The target is a helix-turn-helix DNA binding protein from Weiservirinae.

Target sequence: MPQTKYELVWITENVAKLMADNGIRYRSDLAKLIGLGRTTVYEAFAPDWSGTATHTVLAHVAGYFGVSITRLVVDPGKRTRNRKAVPVSGLTVMA

The starting design is a minibinder of 77 residues: SKDIKNATLKDIQALVNEVTRIGKKRKLTRDGVESQAHDSIVDYFGIDDTNDAIFKSLKKLVVRLAIRRLKEIAANQ

Predicted complex (target, then binder):
Amino acid sequence: MPQTKYELVWITENVAKLMADNGIRYRSDLAKLIGLGRTTVYEAFAPDWSGTATHTVLAHVAGYFGVSITRLVVDPGKRTRNRKAVPVSGLTVMA
Amino acid sequence: SKDIKNATLKDIQALVNEVTRIGKKRKLTRDGVESQAHDSIVDYFGIDDTNDAIFKSLKKLVVRLAIRRLKEIAANQ
């Protein structure tokens, strides 16, 4: 069965603004603050805060700064919502 | 256990090569190159104190050399 690759892409402008507002210039400093290894953070972020989130990095950034994950990453479901919806109990997207 | 105070030419070349490679691949701006150099030096020497004068001096050198090489690469396109 062919697989479409979906990734959680950072909303770079929002992440960069969040980091700047908190005085965070370097990913190594972010790693210390959110309690993750530097390599894990470097794989998620380029120096300009662009890139793709893993579940773990997204959770730690959102949790540490107290922001909604929907402000941090592009929602892949919004890009596909005008296609056939997959029924899920109480969560079916109506267009 | 490398010591940043004893950084050799080989250490500087390794850092410049890494920062240049990433800067080319990701098309980093000057600020992006500085940020990458910062983190590359932290990893290379296991640095806890980035306010140290030796750290700052090494970063300036690595940034200057990486930007020069990125400009040379762009000019040869």
């Amino acid at each position: 069965m062919p697989q479409t690759k979906y990734e959680l892409v950072w909303i770079t402008e929002n992440v960069a603004k969040l980091m700047a507002d908190n005085g965070i210039r370097y990913r190594s400093d972010l790693a210390k603050l959110i309690g993750l290894g530097r390599t894990t953070v470097y794989e998620a972020f380029a120096p300009d805060w662009s890139g793709t989130a893993t579940h773990t990095v997204l959770a730690h950034v959102a949790g540490y700064f107290g922001v909604s994950i929907t402000r941090l990453v592009v929602d892949p479901g919004k890009r596909t919502r005008n296609r056939k919806a997959v029924p899920v109990s109480g969560l079916t997207v109506m267009a | 256990s490398k010591d940043i105070k004893n950084a050799t030419l080989k250490d500087i070349q390794a850092l410049v090569n890494e920062v240049t490679r990433i800067g080319k691949k990701r098309k980093l701006t000057r600020d992006g190159v500085e940020s990458q150099a910062h983190d590359s030096i932290v990893d290379y020497f296991g640095i806890d104190d980035t306010n140290d004068a030796i750290f700052k001096s090494l970063k300036k050198l690595v940034v200057r050399l990486a930007i020069r090489r990125l400009k040379e690469i762009a000019a040869n396109q």

The site it contacts combines target helix residues R27, S28, R38 and Y42 with loop residues R25, Y26, A46 and P47. Nothing here was tested at the bench: the structures and all changes in binding are a model's predictions. Every mutation is in the binder, and each design is made from the current lead, initially the starting design, and compared with it.

## Design 1

Binder L28, in a loop, rests on target P47, and S35, in helix 2, lies against target Y26. What follows from L to M at position 28 and S to T at position 35?

Predicted affinity falls sharply, and the pair is dropped. The model cannot place the binder reliably, so no contacts reveal which mutation is responsible.

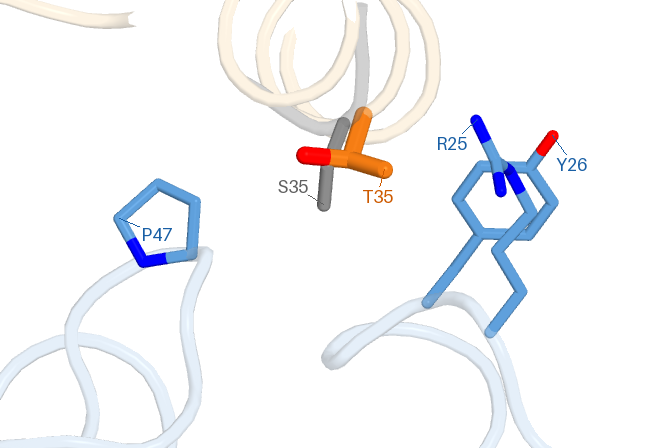
S to T at position 35 near target R25, Y26 and P47, with the old side chain gray, the new one orange and target residues blue. Dashes in these pictures mark polar contacts in a single prediction; a bond that most other predictions lack is treated as absent in the text.

## Design 2

Binder D39, in helix 2, forms a salt bridge with target R27, hydrogen bonds to the R27 and S28 backbone and the S28 side chain, and touches Y42. How does D to Q at position 39 fare with S to Y at position 35, beside target Y26?

The design is far less likely to bind, by the model, and is discarded. No dependable complex emerges. Glutamine lacks the charge that suits target R27, and tyrosine may be too bulky.

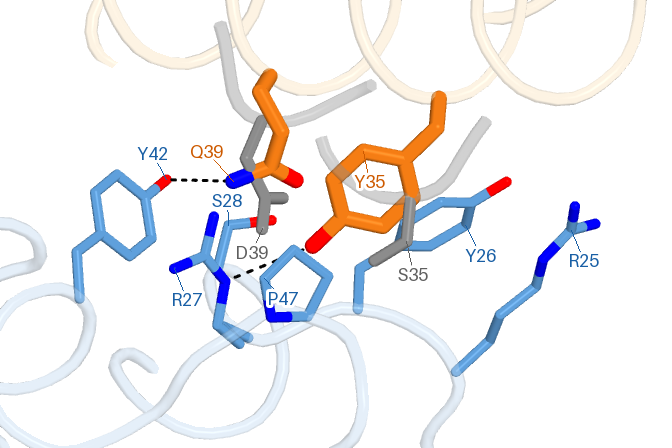
D to Q at position 39 and S to Y at position 35, with target R25, Y26, R27, S28, Y42 and P47.

## Design 3

Binder L9, in helix 1, makes no lasting target contact, while S35 touches target Y26. What do L to E at position 9 and S to I at position 35 do?

Together they are predicted to boost binding, and this becomes the current lead. I35 reaches target R25, Y26 and P47, suggesting that a larger hydrophobic side chain fills the space between them, though its effect is not isolated. Binder D39 gains contacts with target R27 and Y42, and binder V42 with target S28, while binder D43 loses its hydrogen bond to target Y42.

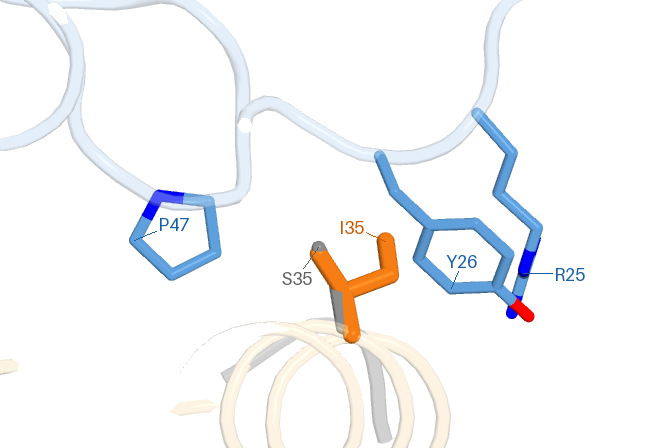
S to I at position 35, with target R25, Y26 and P47.

## Design 4

Binder R26, in helix 1, grazes target A46, and D31, in helix 2, forms a salt bridge with target R25. What comes of R to D at position 26 and D to Q at position 31?

Predicted affinity falls steeply, so the current lead stays. D26 has no stable target contact, and Q31 only brushes target R25. Losing the charge pair probably contributes.

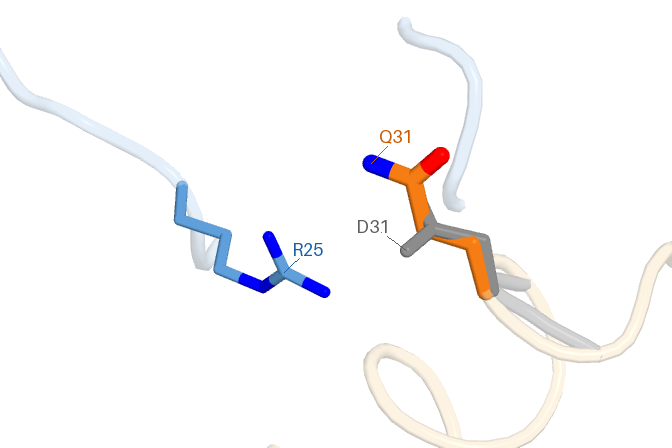
D to Q at position 31, with target R25.

## Design 5

Binder I35 sits against target R25, Y26 and P47, whereas the binder's loop residue I47 has no regular partner on the target. Does I to V at both positions 35 and 47 matter?

The pair is predicted to diminish binding and is not kept. V35 touches the same residues, so the contacts do not explain the loss. Valine, one carbon smaller, may fit less snugly.

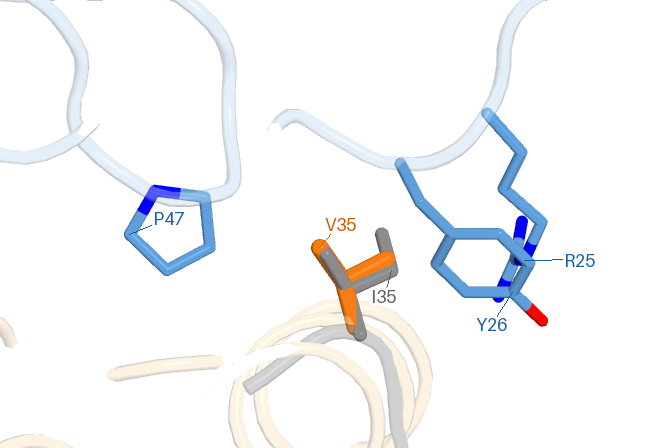
I to V at position 35, with target R25, Y26 and P47.

## Design 6

Binder E34, in helix 2, pairs with target R25 and both touches and hydrogen bonds to target Y26. What happens with E to M at position 34 plus L to H at position 28, next to target P47?

By the model, binding becomes much less likely, and the current lead stands. The binder's placement is uncertain. Methionine cannot form the salt bridge, and polar histidine may suit proline less well than leucine does.

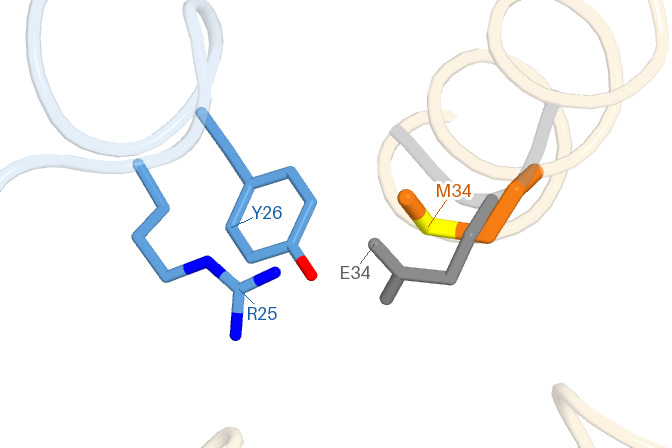
E to M at position 34, with target R25 and Y26.

## Design 7

In binder helix 1, I12 has no persistent target contact and R26 just reaches target A46. How does the model respond to I to T at position 12 and R to Y at position 26?

Predicted affinity rises, and both mutations carry forward. Binder Y26 now lies against target A46, and binder I22 gains contact with target P47. An aromatic ring plausibly covers this nonpolar patch better than arginine, although T12 could contribute indirectly.

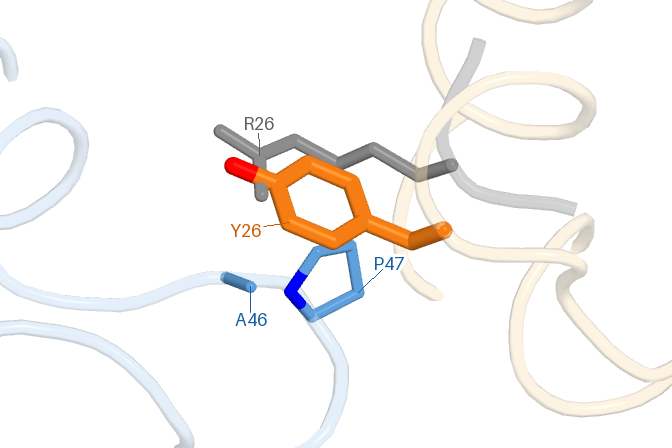
R to Y at position 26, with target A46 and P47.

## Design 8

In binder helix 2, Q36 hydrogen bonds to target R27 and touches P47, while S40 has no consistent target contact. What is the effect of Q to E at position 36 with S to R at position 40?

The combination is predicted to diminish binding greatly and is set aside. No trustworthy pose is found. One possibility is that the added arginine is repelled by this arginine-rich site.

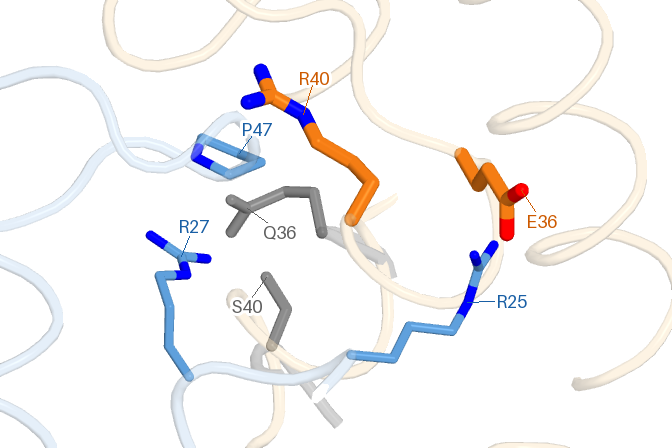
Q to E at position 36 and S to R at position 40, overlaid on the earlier design's pose, with target R25, R27 and P47.

## Design 9

Binder H38, in helix 2, leans on target Y26, and D39 engages target Y26, R27, S28 and Y42. Where do H to I at position 38 and D to Y at position 39 take the design?

It is much less likely to bind, by the model, and neither mutation is kept. The complex is unresolved, but a bulky ring probably cannot reproduce aspartate's compact hydrogen bond network.

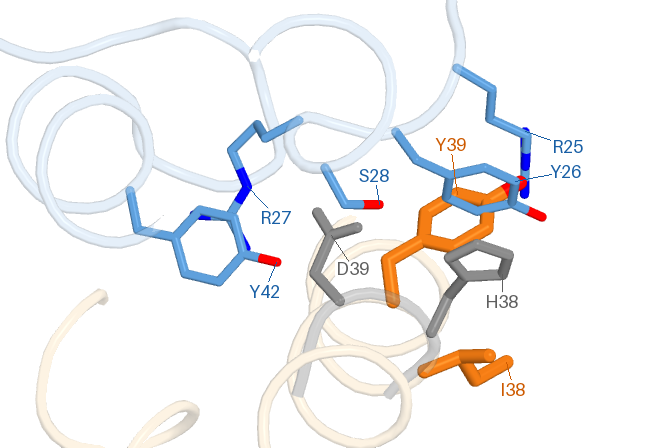
H to I at position 38 and D to Y at position 39, overlaid on the earlier pose, with target R25, Y26, R27, S28 and Y42.

## Design 10

Binder Y26 covers target A46, and D39 bonds to target R27 and S28. What about Y to M at position 26 and D to M at position 39?

Predicted affinity falls far below that of the current lead, which remains. The model settles on no clear arrangement. Methionine's inability to replace aspartate's polar bonds is a likely cause.

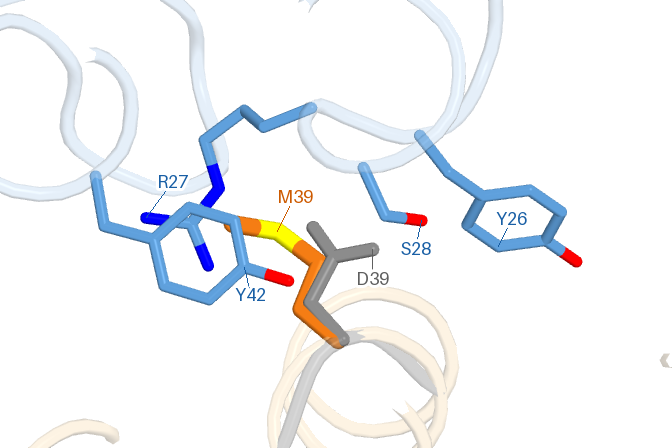
D to M at position 39, overlaid on the earlier pose, with target Y26, R27, S28 and Y42.

## Design 11

Binder D31 pairs with target R25, and K59, in helix 3, hydrogen bonds to target Y26. What results from D to Q at position 31 and K to A at position 59?

These mutations are predicted to diminish binding and are dropped. Q31 scarcely reaches target R25, A59 loses steady contact, and binder E34 lets go of target Y26. The polar contacts here may support one another.

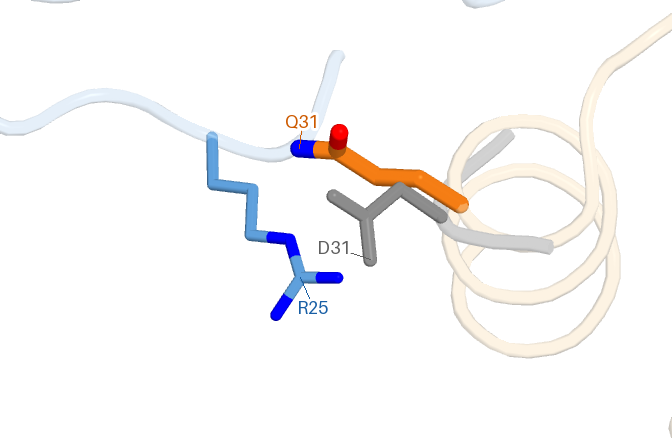
D to Q at position 31, with target R25.

## Design 12

Binder D39 holds target R27 and S28, while D48, in a loop, skims K32 on a target helix. How do D to N at position 39 and D to A at position 48 fare?

The model makes this design far less likely to bind, leaving the current lead in place. No reliable pose results. Asparagine nearly matches aspartate's shape, which hints that charge matters, though both mutations remove a charge.

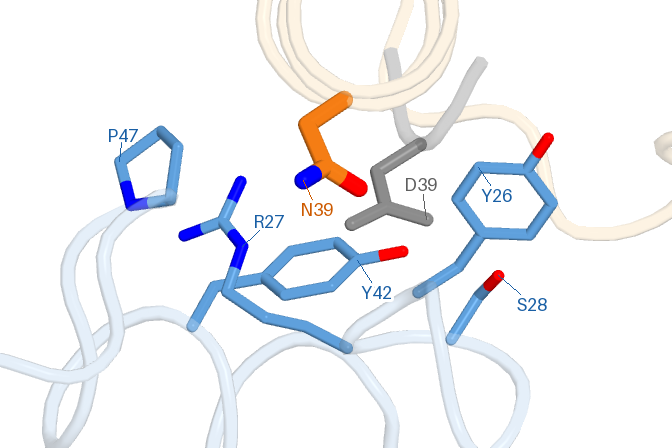
D to N at position 39, with target Y26, R27, S28, Y42 and P47.

## Design 13

Binder Y26 rests on target A46, and D48 lightly contacts target K32. What do Y to F at position 26 and D to S at position 48 bring?

Predicted affinity falls heavily, and both are discarded. Without a credible complex, the cause stays open: the lost hydroxyl, the lost negative charge, or both.

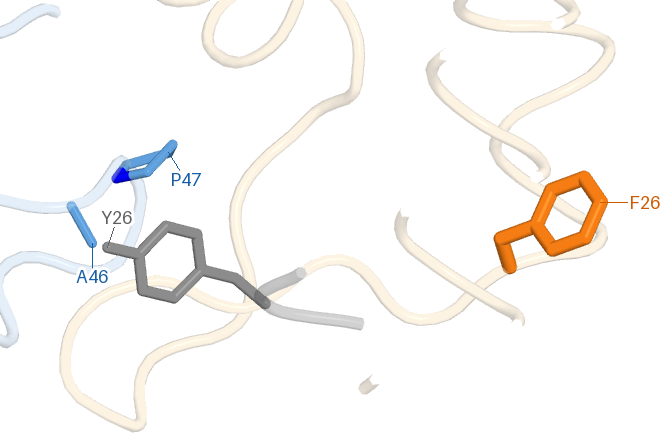
Y to F at position 26, overlaid on the earlier pose, with target A46 and P47.

## Design 14

Binder V42, in helix 2, nestles against target S28 and R38, and D31 pairs with target R25. What follows from V to N at position 42 and D to E at position 31?

The pair is predicted to diminish binding severely and goes no further. The binding geometry is uncertain. Asparagine may pack poorly in valine's place, or the longer glutamate may misalign the salt bridge.

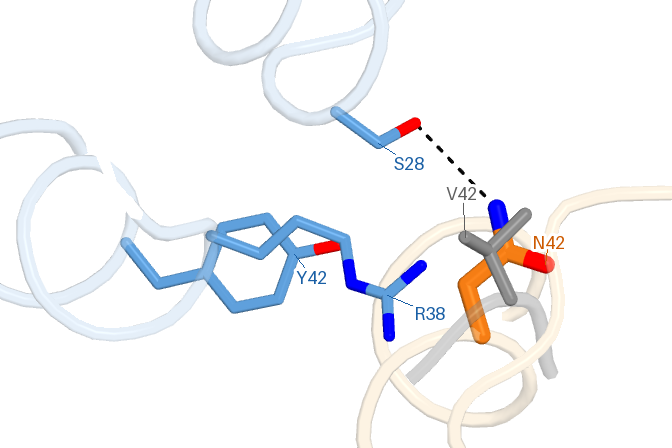
V to N at position 42, with target S28, R38 and Y42.

## Design 15

Binder D31 still meets target R25, and V42 meets target S28 and R38. What if the mutations are D to Q at position 31 and V to D at position 42?

Binding is far less likely, by the model, so the current lead is unchanged. No convincing pose appears. Any attraction between D42 and target R38 seemingly fails to offset the loss of nonpolar packing and of the charge at position 31.

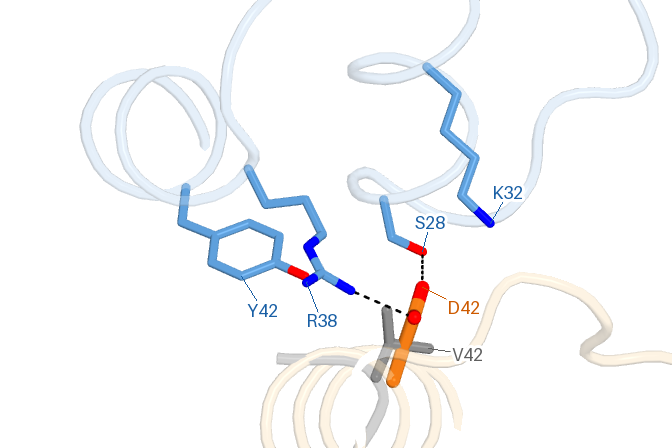
V to D at position 42, with target S28, K32, R38 and Y42.

## Design 16

Binder K27, in a loop, has no sustained target contact, while Q36 hydrogen bonds to target R27 and touches P47. How does K to N at position 27 fare with Q to E at position 36?

Predicted affinity rises, making this the current lead. E36 forms a salt bridge with target R27 and keeps its contact with P47. Both mutations make the binder less positive, which should suit this site. Since design 8 also carries E36, its loss probably comes from R40.

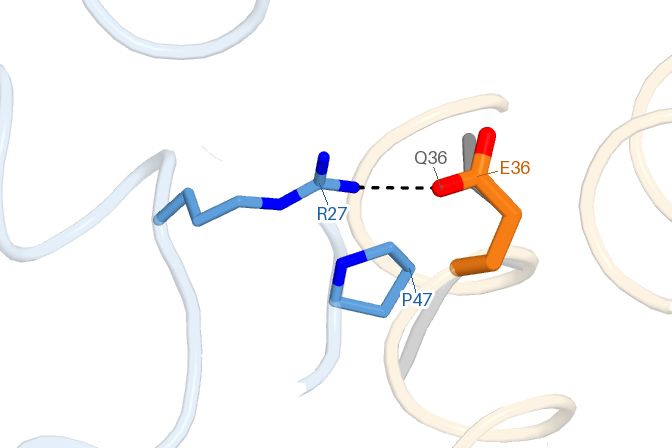
Q to E at position 36, with target R27 and P47.

## Design 17

Binder E34 and I35 both contact target R25 and Y26, and I35 also reaches target P47. What comes of E to D at position 34 and I to A at position 35?

They are predicted to diminish binding greatly and are not adopted. D34 keeps the salt bridge and hydrogen bond but no longer lies against target Y26, and A35 touches only that tyrosine. Reduced packing is the likely cost.

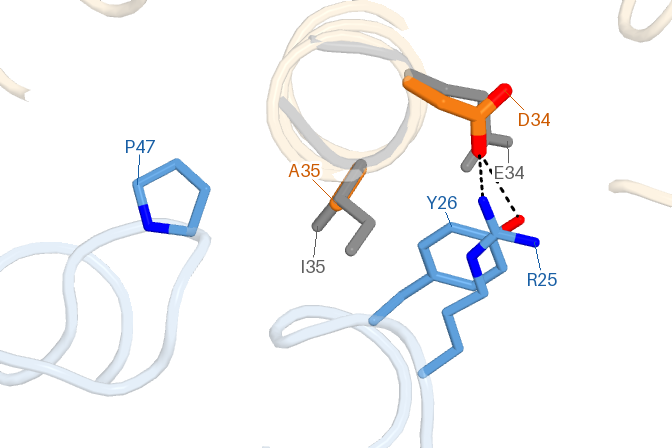
E to D at position 34 and I to A at position 35, with target R25, Y26 and P47.

## Design 18

Binder L28 touches target P47, and D39 engages target Y26, R27, S28 and Y42. What happens with L to M at position 28 and D to T at position 39?

Predicted affinity falls a long way, and the current lead stays. The model finds no secure placement. Threonine lacks aspartate's charge, but M28, also present in design 1, may share the blame.

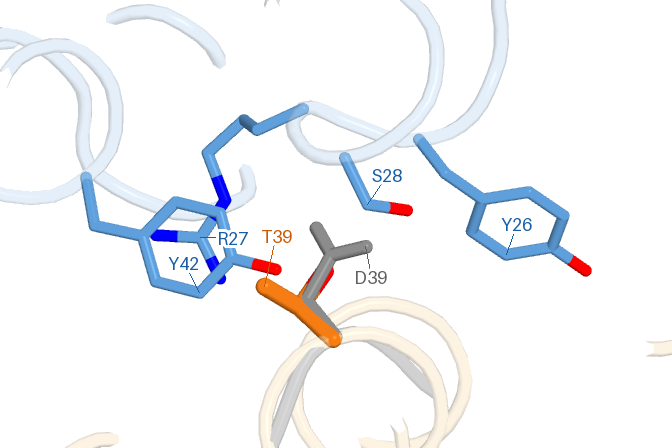
D to T at position 39, overlaid on the earlier pose, with target Y26, R27, S28 and Y42.

## What the predictions favor

Design 16 is the best overall and, by the model, far more likely to bind than the start. It carries the new residues E9, T12, Y26, N27, I35 and E36.

Final sequence: SKDIKNATEKDTQALVNEVTRIGKKYNLTRDGVEIEAHDSIVDYFGIDDTNDAIFKSLKKLVVRLAIRRLKEIAANQ

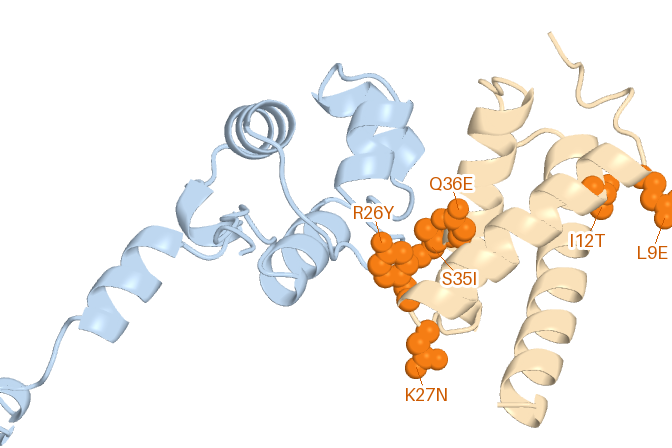
The final complex, with the target pale blue, the binder pale orange and side chains that differ from the start as orange spheres.

The predictions favor an acidic helix 2 facing the target's arginines. Binder D39 is central, bonding to target R27, S28 and Y42. Binder D31 and E34 pair with target R25, binder E36 with target R27, and binder D43 with target R38. In the final complex, the binder's loop residue D48 also pairs with target K32.

Close packing accompanies these charges. The model favors isoleucine at binder position 35 against target R25, Y26 and P47, tyrosine at 26 over target A46, leucine at 28 on target P47, and valine at 42 against target S28 and R38. Binder H38 and K59 also hold target Y26.

Because the mutations come in pairs, individual effects remain inferences. Still, the predictions argue against replacing binder D39, neutralizing D31 or D48, placing arginine at 40, making 42 polar, or swapping I35 for something smaller or much bulkier.